# Fitting a nanobody to a putative mitomycin resistance protein

How can a binder cover nonpolar side chains without leaving the charged groups beside them cut off from water and unpaired? This site on a bacterial putative mitomycin resistance protein poses that problem, with leucine, isoleucine and methionine lying among acidic and basic residues on helices and loops.

Target sequence: MNPSKVTRSQVRKLTDLPNIGKAVARDLNLIGISMPEQIAGRCPLEMYRDLCEMTDIIQDPCVIDVFMSVTSFMSGNDAQPWWHFTAERKRLLAGASRHRRARTEDA

Starting nanobody (VHH): QLQLVESGGGLVQAGGSLRLSCTASGSTHIMGWFRQGPGKEREFVAVIRVRKGITYYVDSVKGRFTISRDNAKNTLYLQMNSLKSEDTAVYYCAALTPENLTDEYWGKGTRVTVSS

The predicted pose of the binder on its target:
């Protein structure tokens, strides 16, 4: 749903969530999510990784932005367009890469 | 073109068990079960990544239902234990093929009725 049209008290199904259409609702089903309440407290990067593993496809990174938008909304924040999360997603991915493997070129 | 045929539905007492089967006519990548109760929208039940065996379940069936697959027979199973009246529904098999993950294929459904 367009984030500007989301009304918190009217959210009952996945497609009532900000940025969630039929295609993303199906993707959420593929990782075991069928109701908005199941998104609360979930990690967007883990959801993305689970979807990639489930489908055997490296999904568009903007999918992380969409997942961030709905986890943020379910934590109590205002509904926002997914592209408001792009900068945070890029920062998280850069940090995760450093933690997973460090290259010691600084001798 | 992909054909999915469900079987195994029926009438069962609460607390009982049923095993649903779904035979696919061709190769599948992801298979799952959905259900539609009286007067309700179709809802997700369980899904399996065919070769890797990764599974997910809706919370209401965790610990009671088990999705599995016999790859040699191209057959998907749903073992349903500790059945409740709220599990009464038409159960649909669904699949995505390796060639086209955007097109969904659906069976005609098999009815499960759980009596108290």
């Amino acid at each position: 749903m367009n984030p500007s049209k989301v009304t918190r008290s009217q959210v009952r199904k996945l497609t009532d969530l900000p940025n969630i259409g039929k295609a993303v609702a199906r993707d959420l089903n593929l990782i075991g999510i069928s109701m908005p309440e199941q998104i609360a407290g979930r990690c967007p990067l883990e959801m993305y990784r689970d979807l990639c593993e489930m489908t055997d496809i490296i999904q568009d990174p903007c999918v992380i932005d969409v997942f961030m938008s709905v986890t943020s909304f379910m934590s109590g924040n205002d509904a926002q367009p997914w592209w408001h999360f792009t900068a945070e997603r890029k920062r998280l991915l850069a940090g995760a890469s450093r933690h997973r493997r460090a290259r010691t070129e600084d001798a | 073109q992909l054909q999915l045929v469900e079987s195994g539905g029926g009438l069962v007492q609460a607390g009982g068990s049923l095993r649903l089967s779904c035979t696919a006519s061709g190769s599948t990548h992801i298979m799952g079960w959905f259900r539609q109760g009286p007067g309700k929208e179709r809802e997700f039940v369980a899904v399996i990544r065919v070769r890797k065996g990764i599974t997910y379940y809706v919370d209401s069936v965790k610990g009671r239902f088990t999705i599995s697959r016999d790859n040699a027979k191209n057959t998907l199973y749903l073992q349903m234990n500790s059945l409740k009246s709220e599990d009464t529904a038409v159960y649909y098999c669904a699949a995505l093929t390796p060639e086209n993950l955007t097109d969904e294929y659906w069976g005609k459904g098999t009815r499960v009725t759980v009596s108290s």

All structures and binding effects here are computed, not measured. Numbering runs sequentially along each chain rather than following an antibody scheme. Substitutions are always in the binder, and each variant is compared with its parent, the best design so far.

## Ile30Thr+Lys52Asn

What happens when Ile30Thr+Lys52Asn puts small polar side chains in the first and second binding loops? Predicted affinity is far lower. In the parent, Ile30 rests against target Leu30, Met54 and Thr55, while Lys52 forms a salt bridge with target Asp56. The variant cannot be placed reliably. Lost nonpolar surface, lost charge or both could be responsible.

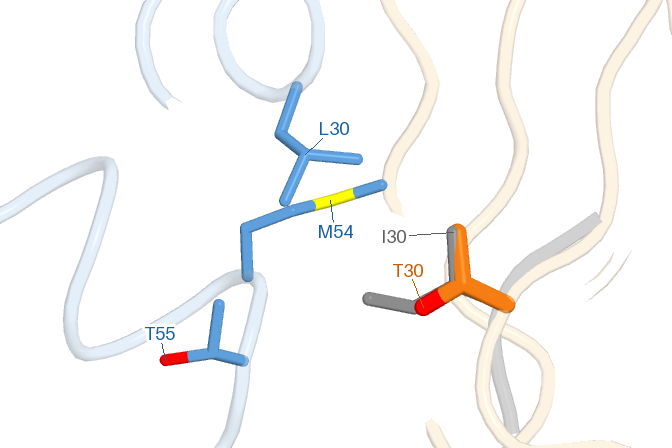
Ile30Thr overlaid on the parent's pose, with the old side chain gray, the new one orange, and target Leu30, Met54 and Thr55 blue. Only one of the repeated predictions is pictured each time, with dashes for its possible hydrogen bonds; a bond that most other predictions lack is treated as absent in the text.

## Tyr56Glu

How does Tyr56Glu, just past the second loop, fare? The modelled interaction gets much weaker. The tyrosine covers target Leu30, Ile31, Gly32 and Met54, whereas the variant has no dependable binding geometry. A carboxylate is probably costly to bury against so nonpolar a patch.

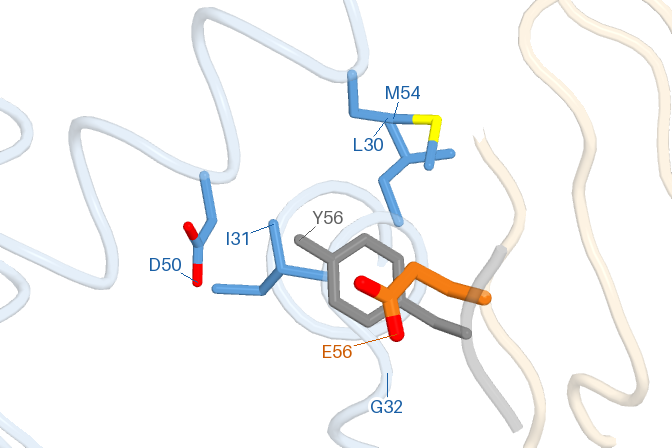
Tyr56Glu beside target Leu30, Ile31, Gly32, Asp50 and Met54.

## Arg49Tyr

What does Arg49Tyr do in the second loop? It brings a large predicted loss. Arginine lies along target Met54 and pairs with target Asp56. The variant's placement is uncertain, but a rigid, neutral ring may fit poorly between these two residues.

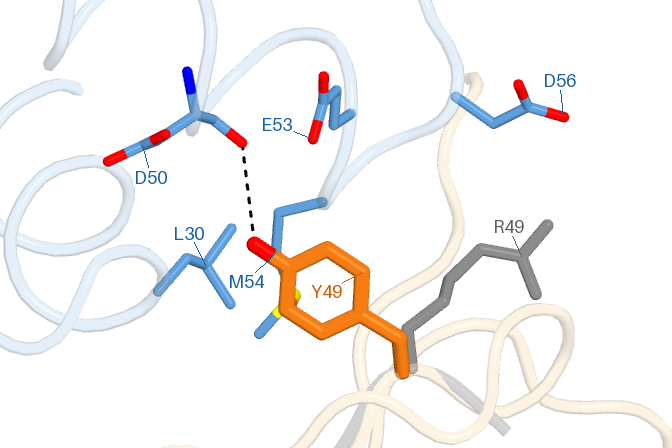
Arg49Tyr with target Leu30, Asp50, Glu53, Met54 and Asp56.

## Leu96Asn

Does Leu96Asn, in the third loop, matter? It is expected to reduce affinity sharply. Leu96 only grazes target Arg26, and the variant yields no trustworthy pose, so the contacts do not explain so large an effect. The leucine may help support its own loop.

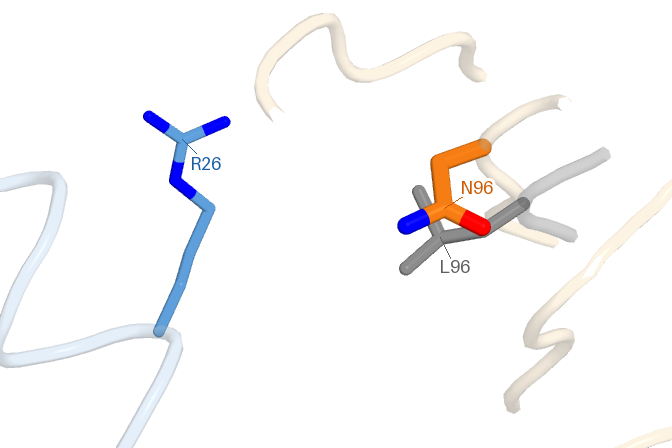
Leu96Asn near target Arg26.

## Tyr56Thr+Glu104Tyr

What follows when Tyr56Thr+Glu104Tyr removes one ring and adds another? The variant scores below the parent. It replaces both the ring over the target's nonpolar patch and a third-loop glutamate lying against target Arg26. The new contacts cannot be assigned with confidence, and the two effects cannot be separated here.

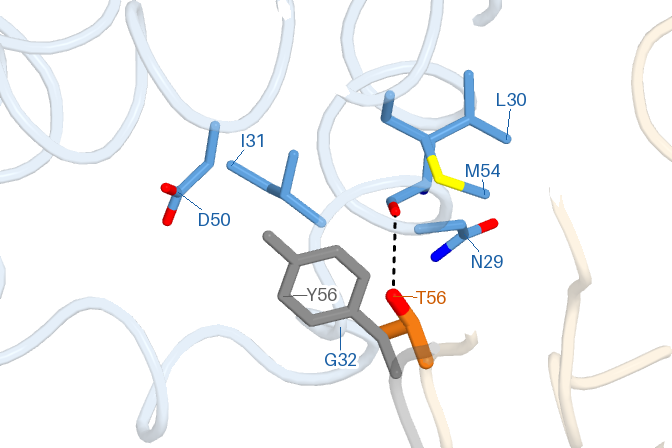
Tyr56Thr facing target Leu30, Ile31, Gly32 and Met54.

## His29Tyr

How does the first loop respond to His29Tyr? Predicted affinity is much lower. His29 forms a hydrogen bond to the backbone of target Thr55, while the tyrosine variant settles into no clear arrangement. The longer side chain may not fit this close to the target backbone.

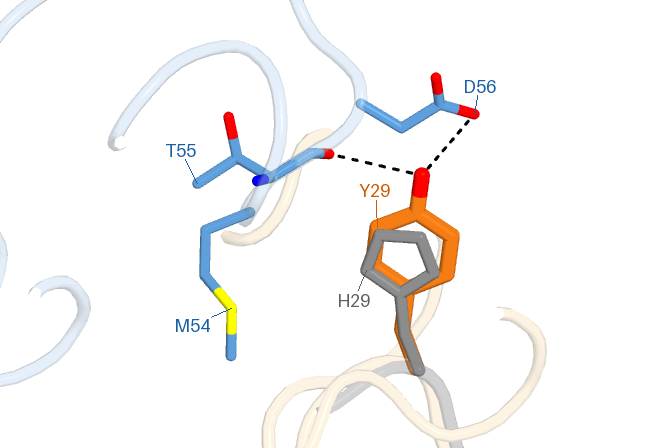
His29Tyr alongside target Met54, Thr55 and Asp56.

## Val47Trp

What comes of Val47Trp, on the strand leading into the second loop? The predicted loss is large. Valine already meets target Leu30 and Met54, and with tryptophan the complex becomes ill defined. The bulky indole probably holds the surfaces apart. The starting design is still the parent.

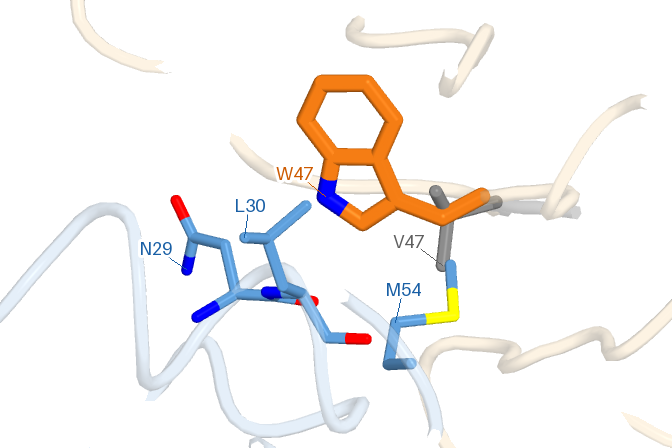
Val47Trp opposite target Asn29, Leu30 and Met54.

## Pro98Lys

What is the effect of Pro98Lys in the third loop? The modelled interaction gets stronger. Proline has no consistent contact with the target, but lysine forms a salt bridge with target Asp56. The added charge pairing is a plausible cause, although removing proline also frees the backbone. This variant becomes the parent.

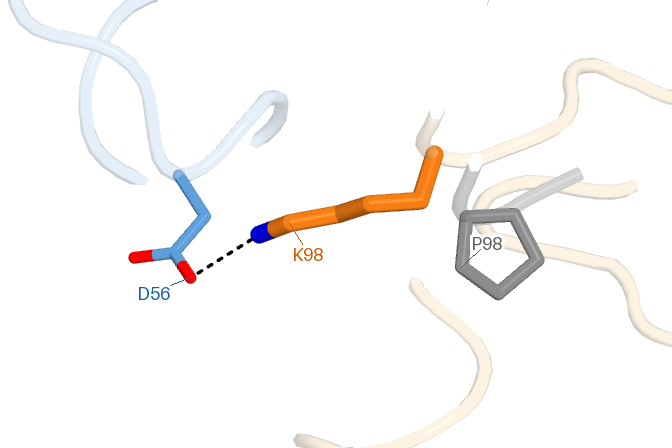
Pro98Lys and target Asp56.

## Arg49Asn

How does Arg49Asn compare with this parent? Predicted affinity is far higher. Like arginine in the parent, asparagine touches target Met54 and hydrogen-bonds to its backbone, but a hydrogen bond replaces the salt bridge to target Asp56.

Its neighbors also adjust. Binder His29 now leans on target Asp56, binder Arg51 forms a salt bridge with that aspartate, and binder Lys52 hydrogen-bonds to the backbone of target Glu53. A compact amide may give them room that neither arginine nor tyrosine allows. The substitution is carried forward.

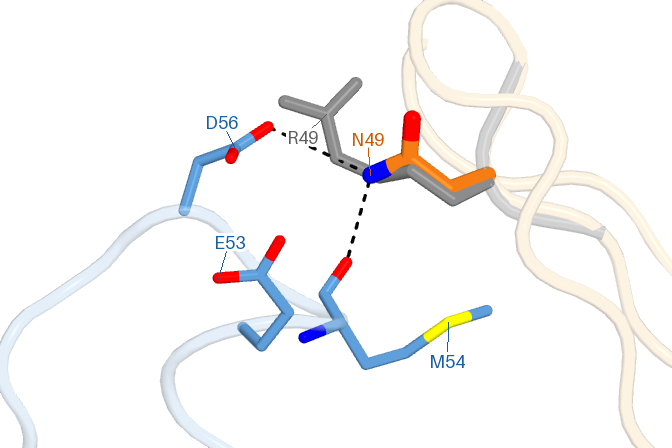
Arg49Asn among target Glu53, Met54 and Asp56.

## Tyr56His

What does the smaller ring of Tyr56His do? It is expected to reduce affinity. Histidine still reaches target Ile31 and Gly32 but loses target Leu30 and Met54, suggesting that the ring needs to span the whole patch.

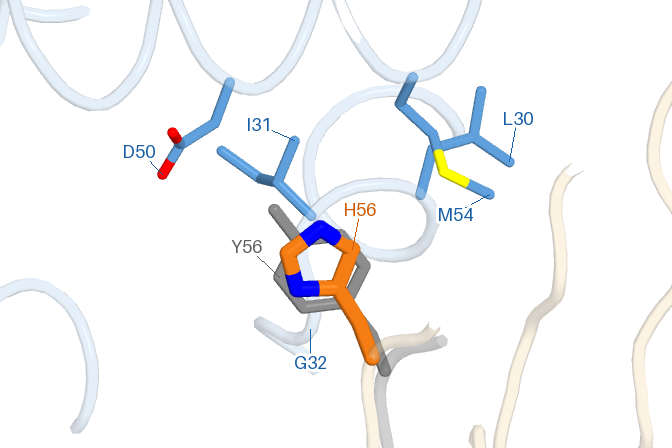
Tyr56His with target Leu30, Ile31, Gly32 and Met54.

## Arg51Lys

Does exchanging one cation for another through Arg51Lys make a difference? Predicted affinity is about the same. Arginine's salt bridge to target Asp56 disappears, and lysine finds no lasting partner. That second-loop bridge seems dispensable, perhaps because other binder residues attend to the aspartate. The parent is retained.

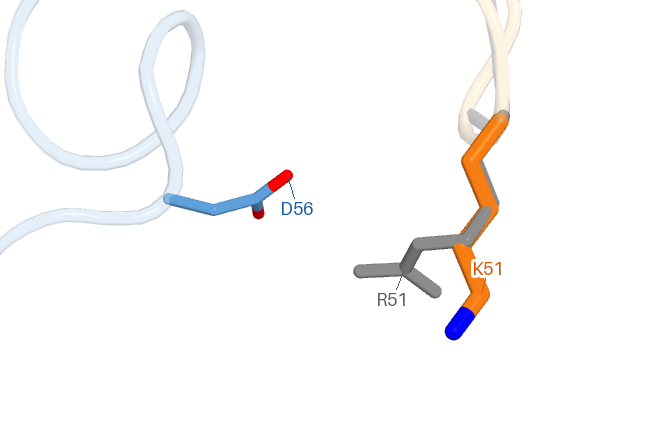
Arg51Lys near target Asp56.

## His29Leu+Glu104Tyr

Where does His29Leu+Glu104Tyr leave the design? It scores about level with the parent and is not adopted. Leu29 only brushes target Thr55 and Asp56, giving up histidine's hydrogen bond. Tyr104 stays against target Arg26 without the salt bridge that glutamate makes in this parent. Either these polar contacts contribute little or the substitutions offset each other.

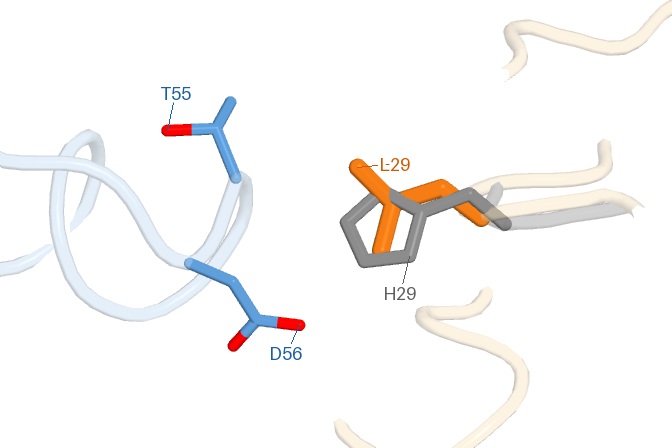
His29Leu beside target Thr55 and Asp56.

## Lys52Arg

What changes with Lys52Arg? The modelled interaction is about as strong as before. Arginine keeps the packing and salt bridge with target Asp56 but drops lysine's salt bridge and backbone hydrogen bond with target Glu53. Those links to the glutamate may be secondary. The parent keeps lysine.

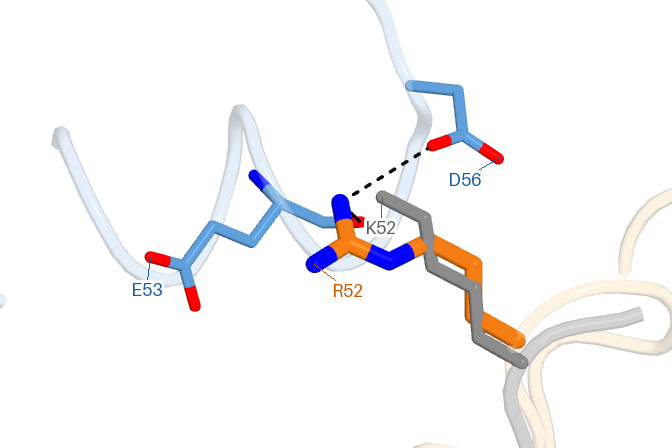
Lys52Arg with target Glu53 and Asp56.

## Ile30Phe

How does the aromatic side chain of Ile30Phe perform? The variant scores far below the parent. Isoleucine nestles against target Leu30, Met54 and Thr55, whereas phenylalanine gives no convincing docked structure. Both are hydrophobic, so size and shape are the likely issue.

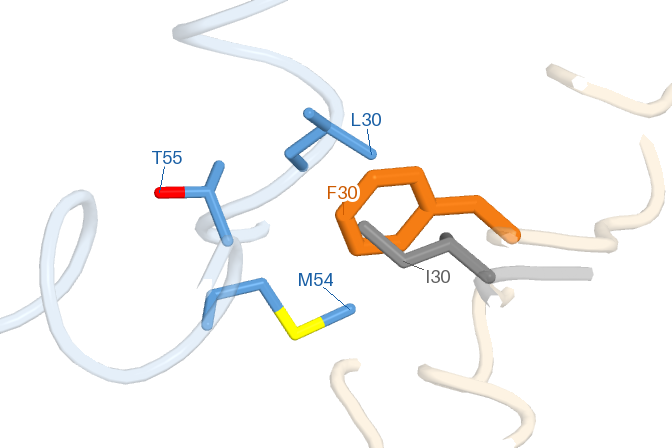
Ile30Phe facing target Leu30, Met54 and Thr55.

## Tyr56Val

What results from the aliphatic replacement Tyr56Val? There is a predicted loss. Valine merely skims target Asn29 and the patch that tyrosine covers. Other contacts lapse too: binder His29 with target Asp56, binder Ile30 with target Met54, and binder Phe44 with target Gly32. Tyrosine may therefore help seat the wider interface.

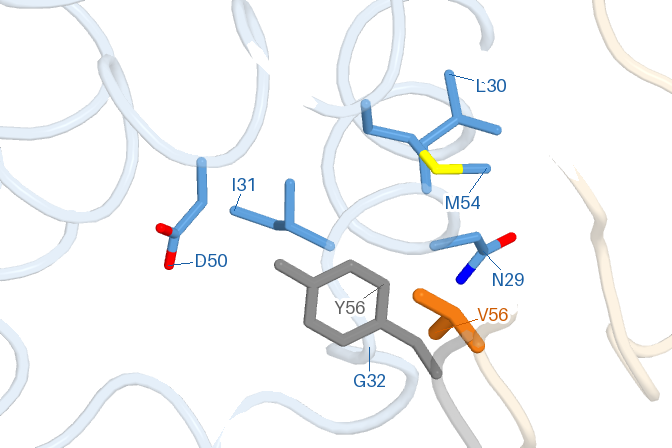
Tyr56Val opposite target Asn29, Leu30, Ile31, Gly32 and Met54.

## Val50Met+Thr97Leu

What does Val50Met+Thr97Leu do in the second and third loops? The pair is expected to enhance affinity and is kept. Neither position steadily contacts the target before or after, so direct contacts offer no explanation. Loop shape or internal packing may change, and neither substitution can be credited alone.

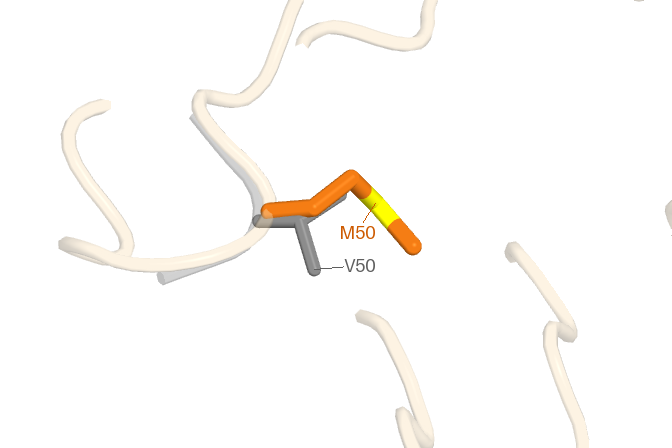
Val50Met, with no target residue close enough to be drawn.

## Arg49Asn+Val50Met+Thr97Leu+Pro98Lys

The best design combines these substitutions. Its predicted affinity is far higher than that of the start, and its interface is modelled with confidence.

Final sequence: QLQLVESGGGLVQAGGSLRLSCTASGSTHIMGWFRQGPGKEREFVAVINMRKGITYYVDSVKGRFTISRDNAKNTLYLQMNSLKSEDTAVYYCAALLKENLTDEYWGKGTRVTVSS

In this complex, binder Leu96 lies against target Arg26 and Leu30, and binder Glu41 pairs with target Lys13. Binder Lys98 no longer shows a steady salt bridge, so its eventual role is unclear.

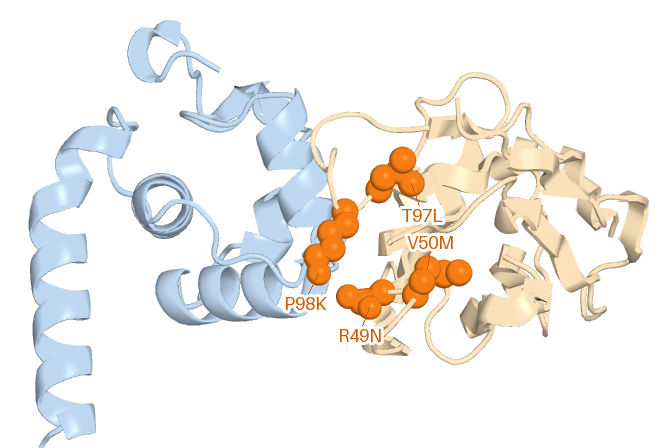
The final complex, with the target pale blue, the binder pale orange and side chains that differ from the start as orange spheres.

## What this target wants from a binder

The predictions favor closely fitted nonpolar side chains over target Leu30 and Met54: isoleucine at binder position 30, a small valine at 47, a full tyrosine ring at 56 and leucine at 96. Binder Phe44, Ile54 and Leu101 extend the interface, although no variant tests them.

Around target Asp56, they favor a compact hydrogen-bonding asparagine at binder position 49 with cations nearby. Lysine and arginine serve about equally at 51 and 52, and lysine is preferred to proline at 98. Binder Met50 and Leu97 are favored as a pair.

The changes to avoid, on these predictions, are larger aromatic rings at binder positions 29, 30 and 47, tyrosine at 49, asparagine at 96, and smaller or acidic replacements for Tyr56.